Editing a minibinder against a winged helix-turn-helix regulator

The target is a winged helix-turn-helix transcriptional regulator from Sphingomonadaceae: MCVETNLIGDVPLRQAESDEIFHHLTRRWVLQILMALNSRQMRFTCLRRAIPKVSANVLTARLRELETARLITRTNLPPPTVYQVYELGPLAQDLRPALDHLEHWKLHLSEFNRSTPLDDEQ

The starting design is a 69-residue minibinder: MEIFEELYRIAEETEEGGSRLYLALAGLLYFPESEISDEVYDRLVEAIASGENIQDIIDEWERIIREAQ

Predicted starting complex, target first:
């Protein structure tokens, strides 16, 4: 007879939390932001150049949402630089292998000829 | 259109057991940067959740894009 392990009392709560993470990851521009930050930490203007089609207002909103979800963090660089940068947060560290794989696919998609100026902004 | 053929090829070349997931990720990488409204983008995302296999998802994506043009 079947094992009843798929009927756990807290599964609905865990499913709701899973759905919320899926909702964040599928928001427009979120994967592009995470992929850019997977290569290096970046300040806002570098993210704008990495994702040229996103507006400043939308990028600001997405960054706030991702910060609240702990998928990114905002930190101060140590001296001599004095500006803030964004980087992948602790909950996003496990996504790095998938983000690496997505970057490989980006090379094969014709409308994504340029992704990120990876050598800038450190 | 050519983009859907490319997305299908990526999904077919993905390791067994993950084709649908990889198709979804490739689409979520591509569609945000295309010239579509946020409403169209949201419909494309919903098609991922409702599709049972890669062809169903691609068929629905093509329909959505065609209707948006």
């Amino acid at each position: 007879m079947c094992v009843e392990t798929n009927l756990i009392g807290d599964v609905p709560l865990r499913q709701a939390e899973s759905d919320e993470i899926f909702h964040h990851l599928t928001r427009r521009w979120v994967l592009q932001i995470l992929m850019a930050l997977n290569s290096r930490q970046m300040r806002f203007t570098c993210l704008r150049r990495a994702i040229p089609k996103v507006s400043a207002n939308v990028l600001t909103a997405r960054l706030r949402e991702l910060e609240t979800a702990r998928l990114i963090t905002r930190t101060n660089l140590p001296p001599p630089t004095v500006y803030q940068v964004y980087e992948l947060g602790p909950l996003a560290q496990d996504l790095r292998p998938a983000l690496d794989h997505l970057e490989h696919w980006k090379l094969h998609l014709s409308e994504f000829n340029r992704s990120t100026p990876l050598d800038d902004e450190q | 259109m050519e983009i859907f053929e490319e997305l299908y090829r990526i999904a077919e070349e993905t390791e067994e057991g993950g084709s649908r997931l990889y198709l979804a990720l490739a689409g979520l990488l591509y569609f945000p940067e295309s010239e579509i409204s946020d409403e169209v983008y949201d419909r494309l995302v919903e098609a991922i959740a409702s599709g049972e296999n890669i062809q169903d998802i691609i068929d629905e994506w093509e329909r959505i894009i065609r209707e948006a043009q």

All structures and effects described here come from prediction, not measurement, and real binding may differ.

Is glutamine in place of the binder's Ser34 likely to strengthen binding? This loop serine makes a backbone hydrogen bond to the target's Arg28. Yes, binding is predicted to improve, and the mutant becomes the running best. Glutamine makes the same backbone bond, so the contacts do not explain the gain.

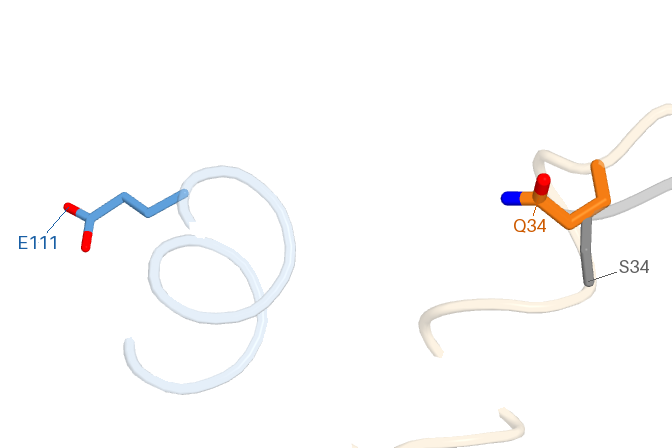
Glutamine in place of Ser34 near target Glu111, with the old side chain gray, the new one orange and the target's residue blue. Here and below, any dashes link polar atoms that lie close in one sampled model; some don't hold up in repeat predictions, and the text doesn't count them.

What happens to binding with valine in place of Ile36 and phenylalanine in place of Tyr41? Loop residue Ile36 makes a backbone bond to target Arg28, while Tyr41, on helix 3, rests against that arginine and hydrogen-bonds to the backbone of target Thr26. Predicted binding decreases. Both new residues still contact Arg28, but the bond to Thr26 disappears, as does one from binder Leu29 to target Gln32. The missing tyrosine hydroxyl is a plausible cause, though the valine may contribute.

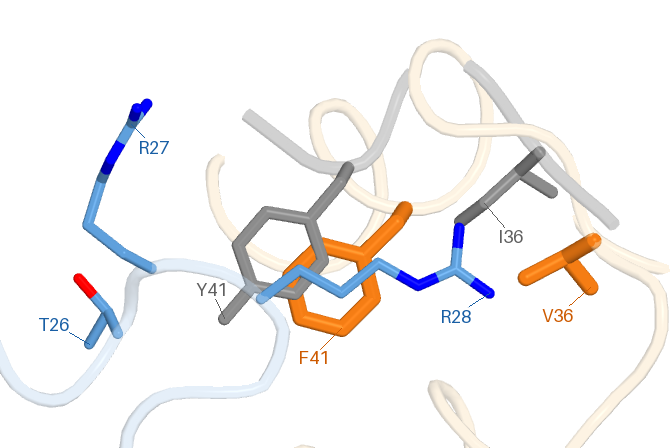
Phenylalanine in place of Tyr41 and valine in place of Ile36, with target Thr26, Arg27 and Arg28.

What does glutamine in place of Ile10 do to binding? This helix 1 isoleucine lies against target Trp105. Modelled binding is essentially unchanged, so the running best stays. Glutamine finds no lasting partner, and the binder shifts, losing contacts with target His108 and Leu102. The isoleucine's hydrophobic contact seems dispensable.

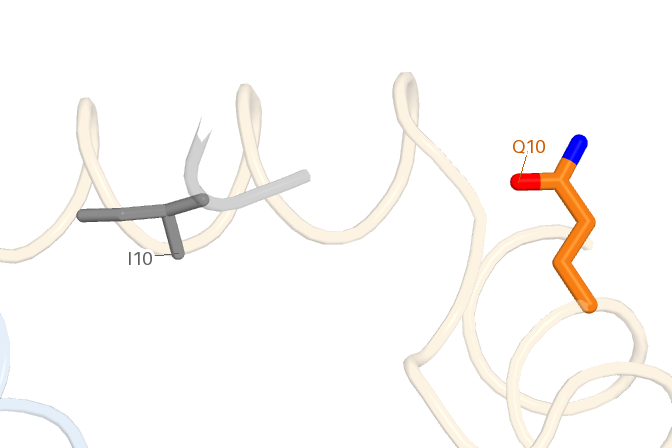
Glutamine in place of Ile10, with the old binder overlaid on the new pose and no target residue close enough to draw.

Could asparagine in place of Asp38 give the binder a tighter hold? The aspartate, on helix 3, forms a salt bridge with target Arg28. No, the expected hold is far looser, and the binder can no longer be placed reliably. Asparagine is nearly the same size but neutral, which suggests that the negative charge facing the arginine is what matters.

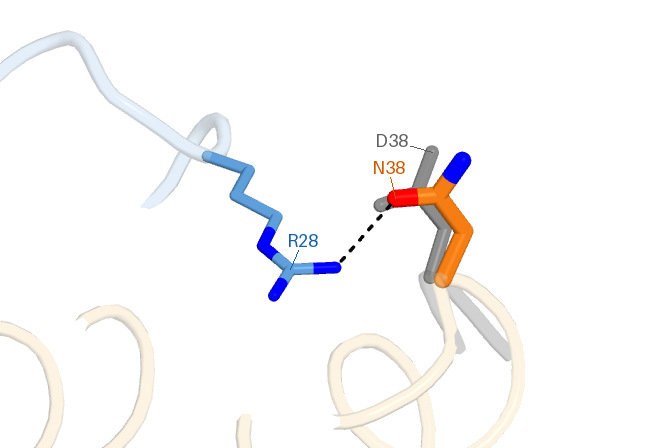
Asparagine in place of Asp38, with target Arg28.

Are leucine in place of Glu6 and glutamate in place of Asp38 likely to strengthen binding? Glu6, on helix 1, hydrogen-bonds to target His108 and touches target Phe112, while Asp38 pairs with target Arg28. No, the pair is predicted to be neutral and is not kept. In a shifted pose, Leu6 still meets Phe112, joined by binder Arg9, and Glu38 preserves the salt bridge. A longer acid can apparently do the same job.

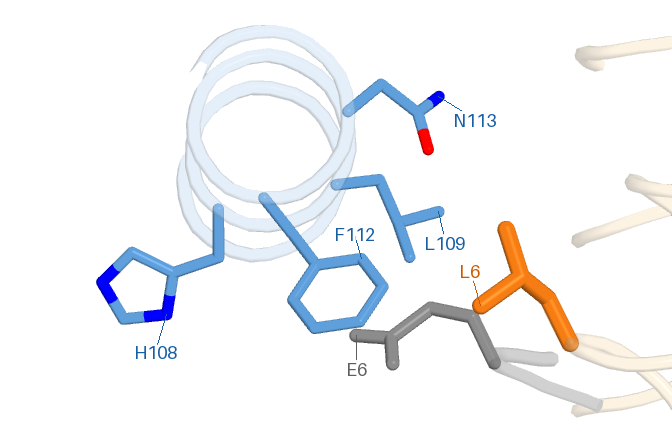
Leucine in place of Glu6, with target His108, Leu109, Phe112 and Asn113.

What happens with glutamine in place of Leu7 and glutamate in place of Gln34? Leu7, on helix 1, has no consistent target contact, and Gln34 makes its backbone bond to target Arg28. Computed binding decreases. Gln7 grazes target Trp105, and Glu34 gives up Arg28 to lean on target Lys53. The binder moves, gaining some hydrophobic contacts but losing hydrogen bonds to target His108 and Gln32. The new negative charge may draw the loop toward the lysine, although neither edit is tested alone.

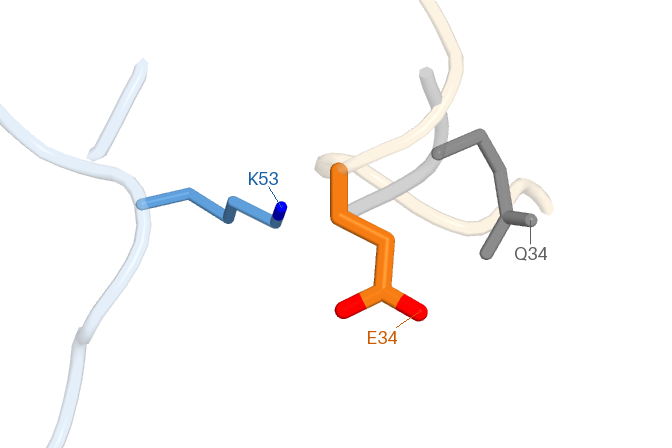
Glutamate in place of Gln34, with target Lys53.

What does valine in place of Tyr41 do to binding? The tyrosine lays its ring against target Arg28 and bonds to the backbone of target Thr26. The edit is predicted to impair binding severely, leaving no trustworthy arrangement of the complex. Valine has neither ring nor hydroxyl. Since the earlier phenylalanine mutant suffers less, both features probably help.

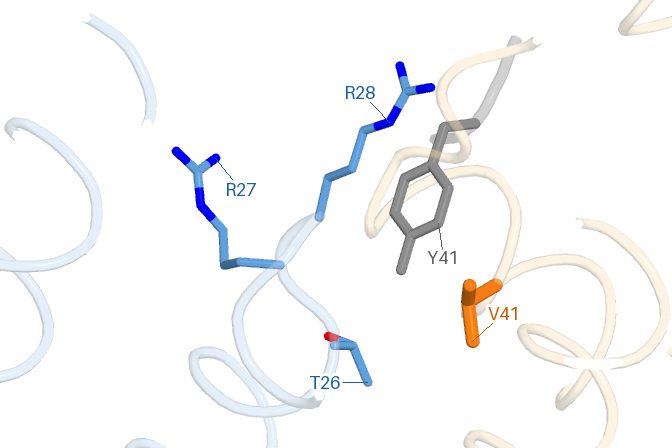
Valine in place of Tyr41, overlaid on the earlier pose, with target Thr26, Arg27 and Arg28.

Could phenylalanine in place of Thr14 and tryptophan in place of Glu33 tighten the hold? Loop residue Thr14 has no regular target partner. Glu33, on helix 2, touches the target's Trp29, makes a backbone bond to its Lys53 and forms a salt bridge with its Lys106. No, the modelled hold is looser. Phe14 reaches target Trp105, but Trp33 only brushes target Gln32 and Lys106, and binder Pro32 loses its backbone bond to target Arg28. Contacts gained elsewhere seem unable to offset the polar ones lost around the bulky, uncharged ring.

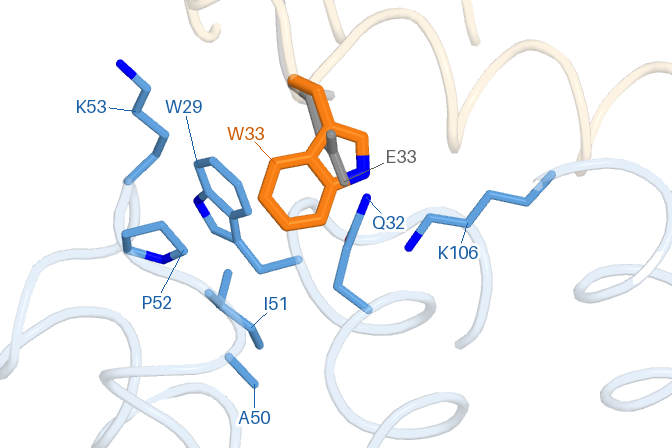
Tryptophan in place of Glu33, with target Trp29, Gln32, Ala50, Ile51, Pro52, Lys53 and Lys106.

Are alanine in place of Glu2 and lysine in place of Glu33 likely to strengthen binding? Glu2, on helix 1, skims target Phe112, while Glu33 meets target Trp29, Lys53 and Lys106. No, predicted binding is far weaker, and no convincing complex emerges. A positive charge beside two target lysines would be repelled, making the edit at 33 the likelier culprit.

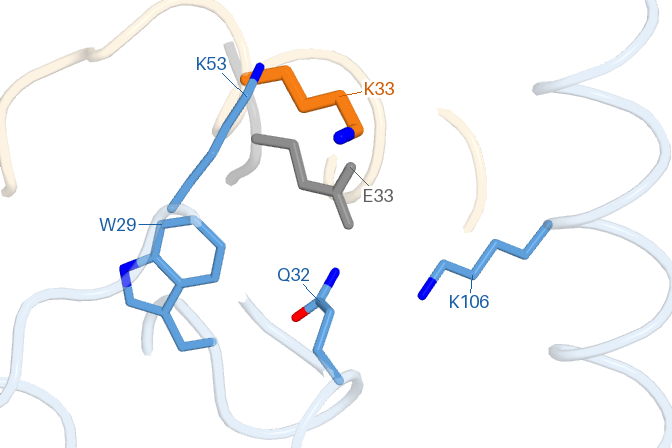
Lysine in place of Glu33, overlaid on the earlier pose, with target Trp29, Gln32, Lys53 and Lys106.

What happens with tyrosine in place of Gln34 and glutamate in place of Asp38? Both old residues hold target Arg28, through a backbone bond and a salt bridge respectively. Expected binding drops sharply, and the binder's position becomes uncertain. Because Glu38 is tolerated in an earlier mutant, suspicion falls on the large aromatic residue in the loop, or on the combination.

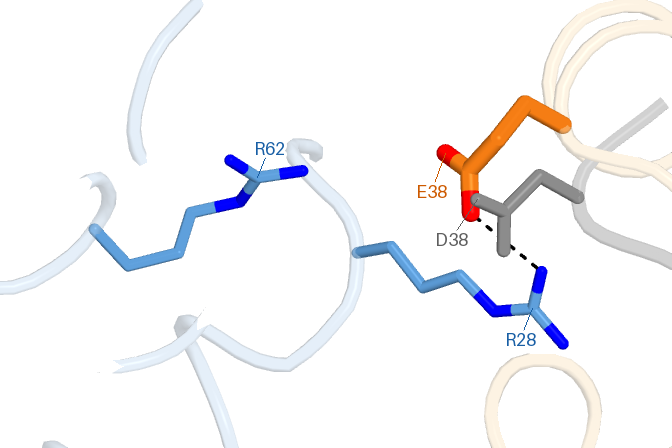
Glutamate in place of Asp38, with target Arg28 and Arg62.

What do lysine in place of Glu2 and tyrosine in place of Phe31 do to binding? Glu2 lightly touches target Phe112, and Phe31, on helix 2, just reaches target Arg28. Together they impair predicted binding. Lys2 grazes target Thr116, Tyr31 makes no stable contact, and the displaced binder loses interactions with target His108, Leu31 and Gln32. With so little direct contact at either position, the harm may come through that movement.

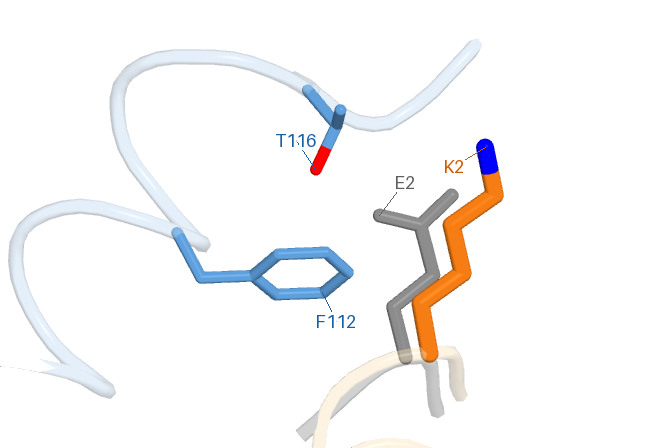
Lysine in place of Glu2, with the old binder overlaid on the new pose beside target Phe112 and Thr116.

Could arginine in place of Leu28 and histidine in place of Glu33 give a tighter hold? On helix 2, Leu28 nestles against target Thr26 and Leu31, and Glu33 engages target Trp29, Lys53 and Lys106. No, the computed hold is much looser, with no dependable placement. One edit puts a charge into a largely nonpolar contact and the other removes an acid near lysines, so either could be responsible.

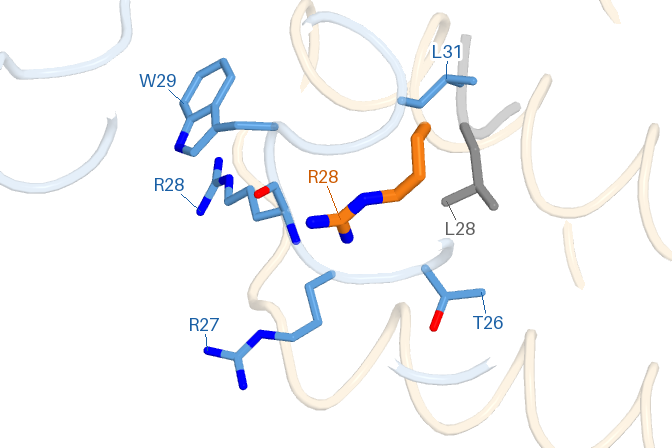
Arginine in place of Leu28, with target Thr26, Arg27, Arg28, Trp29 and Leu31.

Are glutamate in place of Tyr22 and alanine in place of Pro32 likely to strengthen binding? Both sit on helix 2. Tyr22 rests on target Trp105, while Pro32 touches target Arg28, Trp29 and Gln32 and makes a backbone bond to the arginine. Yes, the predicted gain is large, and both edits join Gln34 in the running best. The pose shifts, and Glu22 lies against target His101 and Trp105, hydrogen-bonding to the latter. Ala32 retains only the backbone bond. Alanine suits a helix better than proline, and losing the tyrosine's bulk may let the helix settle, but this mutant cannot separate those effects.

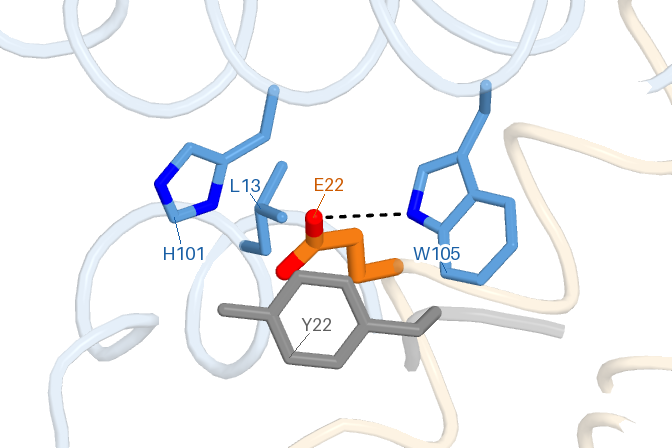
Glutamate in place of Tyr22, with the old binder overlaid on the new pose beside target Leu13, His101 and Trp105.

What happens with isoleucine in place of Leu29 and glycine in place of Glu35? Leu29, on helix 2, sits among target Gln32, Met35, Leu102 and Lys106, while loop residue Glu35 has no persistent contact. Predicted binding stays put, and neither edit is kept. Ile29 holds the same neighbors, adding target Leu31 and a backbone bond to Gln32, and Gly35 stays unengaged. Binder Glu33 gains polar contacts as Glu22 lets go of target Trp105, so gains and losses may cancel.

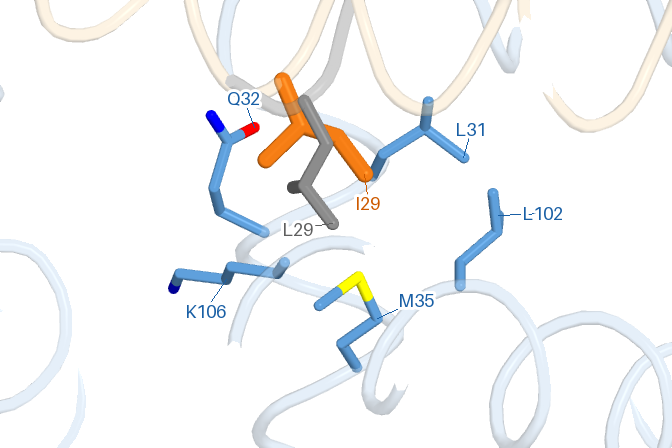
Isoleucine in place of Leu29, with target Leu31, Gln32, Met35, Leu102 and Lys106.

What does arginine in place of Tyr8 do to binding? This helix 1 tyrosine makes no sustained contact with the target. The edit leaves modelled binding about the same and is dropped. Although the pose shifts, arginine finds no partner either, as might be expected outside the interface.

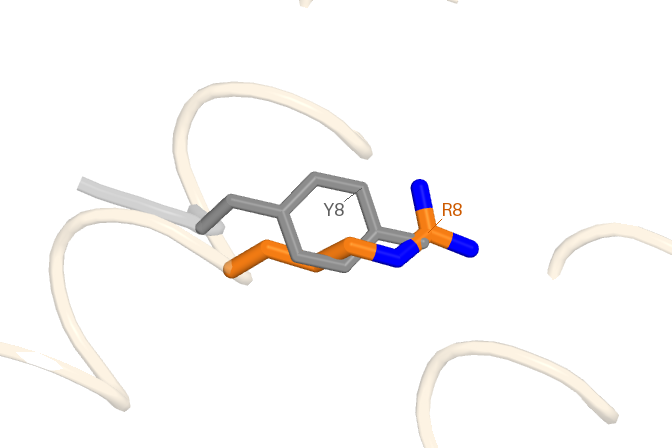
Arginine in place of Tyr8, with no target residue close enough to draw.

Could alanine in place of Glu22 tighten the hold? The glutamate touches target His101 and hydrogen-bonds to target Trp105. No, the expected hold stays similar, and Glu22 remains. Alanine still touches Trp105, and binder Leu29 regains its backbone bond to target Gln32. The glutamate's hydrogen bond thus looks unnecessary, and the earlier gain more likely comes from removing Tyr22, replacing Pro32, or both.

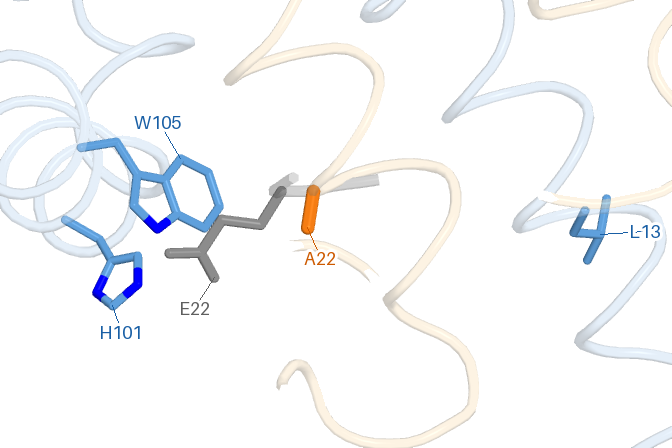
Alanine in place of Glu22, with target Leu13, His101 and Trp105.

Are aspartate in place of Glu2 and lysine in place of Leu25 likely to strengthen binding? Glu2 now rests on target Phe112, and Leu25, on helix 2, fits against target Leu31 and Leu102. No, they are predicted to weaken it greatly. Asp2 hardly reaches Phe112, Lys25 keeps only Leu102, and the binder shifts, costing Glu22 its hydrogen bond. Pressing a charged lysine into a patch of leucines is the more probable cause.

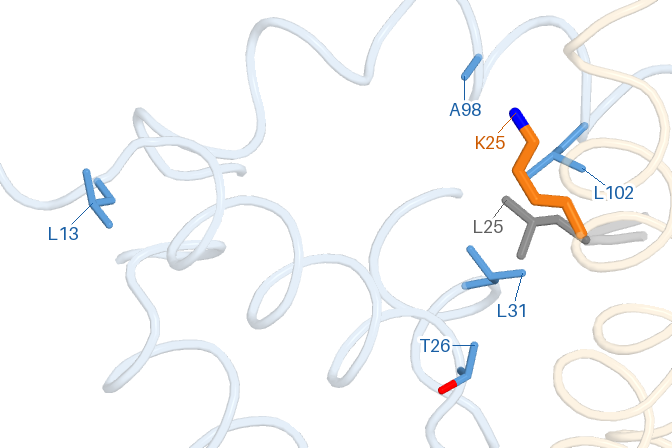
Lysine in place of Leu25, with target Leu13, Thr26, Leu31, Ala98 and Leu102.

What happens with glutamine in place of Ile10 on the present running best? The isoleucine still leans on target Trp105. Computed binding again stays put, and the edit is not kept. This time glutamine maintains the contact and binder Leu23 also reaches the tryptophan, further suggesting that position 10 need not be hydrophobic.

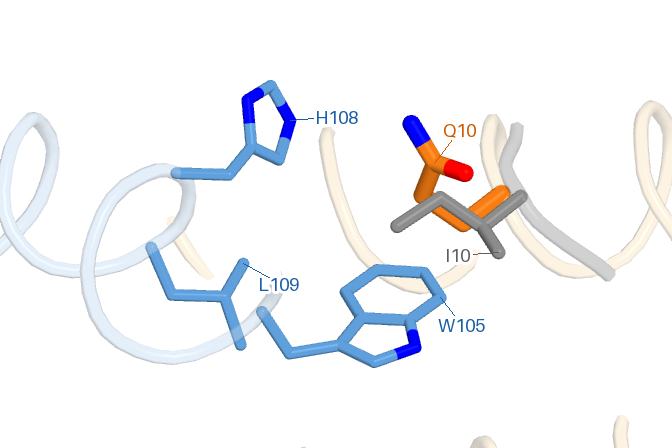
Glutamine in place of Ile10, with target Trp105, His108 and Leu109.

The best design overall carries glutamine in place of Ser34, glutamate in place of Tyr22 and alanine in place of Pro32. It is predicted to bind far better than the start, with a confidently modelled interface.

Its sequence is: MEIFEELYRIAEETEEGGSRLELALAGLLYFAEQEISDEVYDRLVEAIASGENIQDIIDEWERIIREAQ

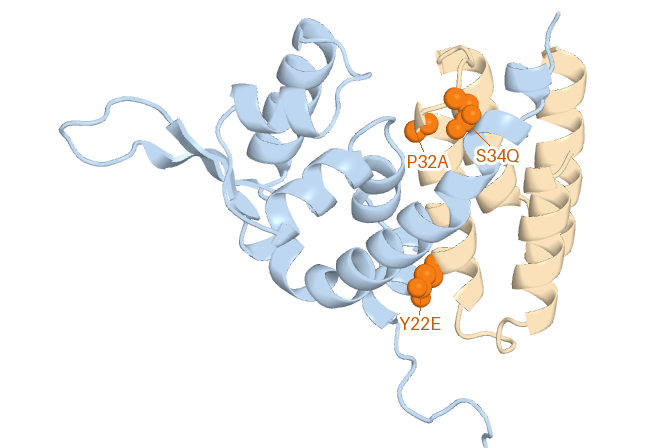
The final complex, with the target pale blue, the binder pale orange and side chains that differ from the start as orange spheres.

The predictions favor a binder that surrounds the target's Arg28. That means an acid at binder position 38, backbone bonds from positions 32, 34 and 36, and a tyrosine at 41 that also bonds to target Thr26. Glutamine fares best of the residues tried at 34, and glutamate suits position 33, near the target's lysines.

Along helix 2, they favor aliphatic side chains at 25, 28 and 29, facing the target's Thr26, Leu31, Met35 and Leu102, and alanine at 32 together with glutamate or alanine at 22. Helix 1 covers target Trp105, His108 and Phe112 but tolerates changes at 6 and 10. The clearest things to avoid are neutralizing position 38 and shrinking position 41. Paired edits also argue, less directly, against positive charge at 25, 28 or 33, large aromatics at 33 or 34, and an acid at 34.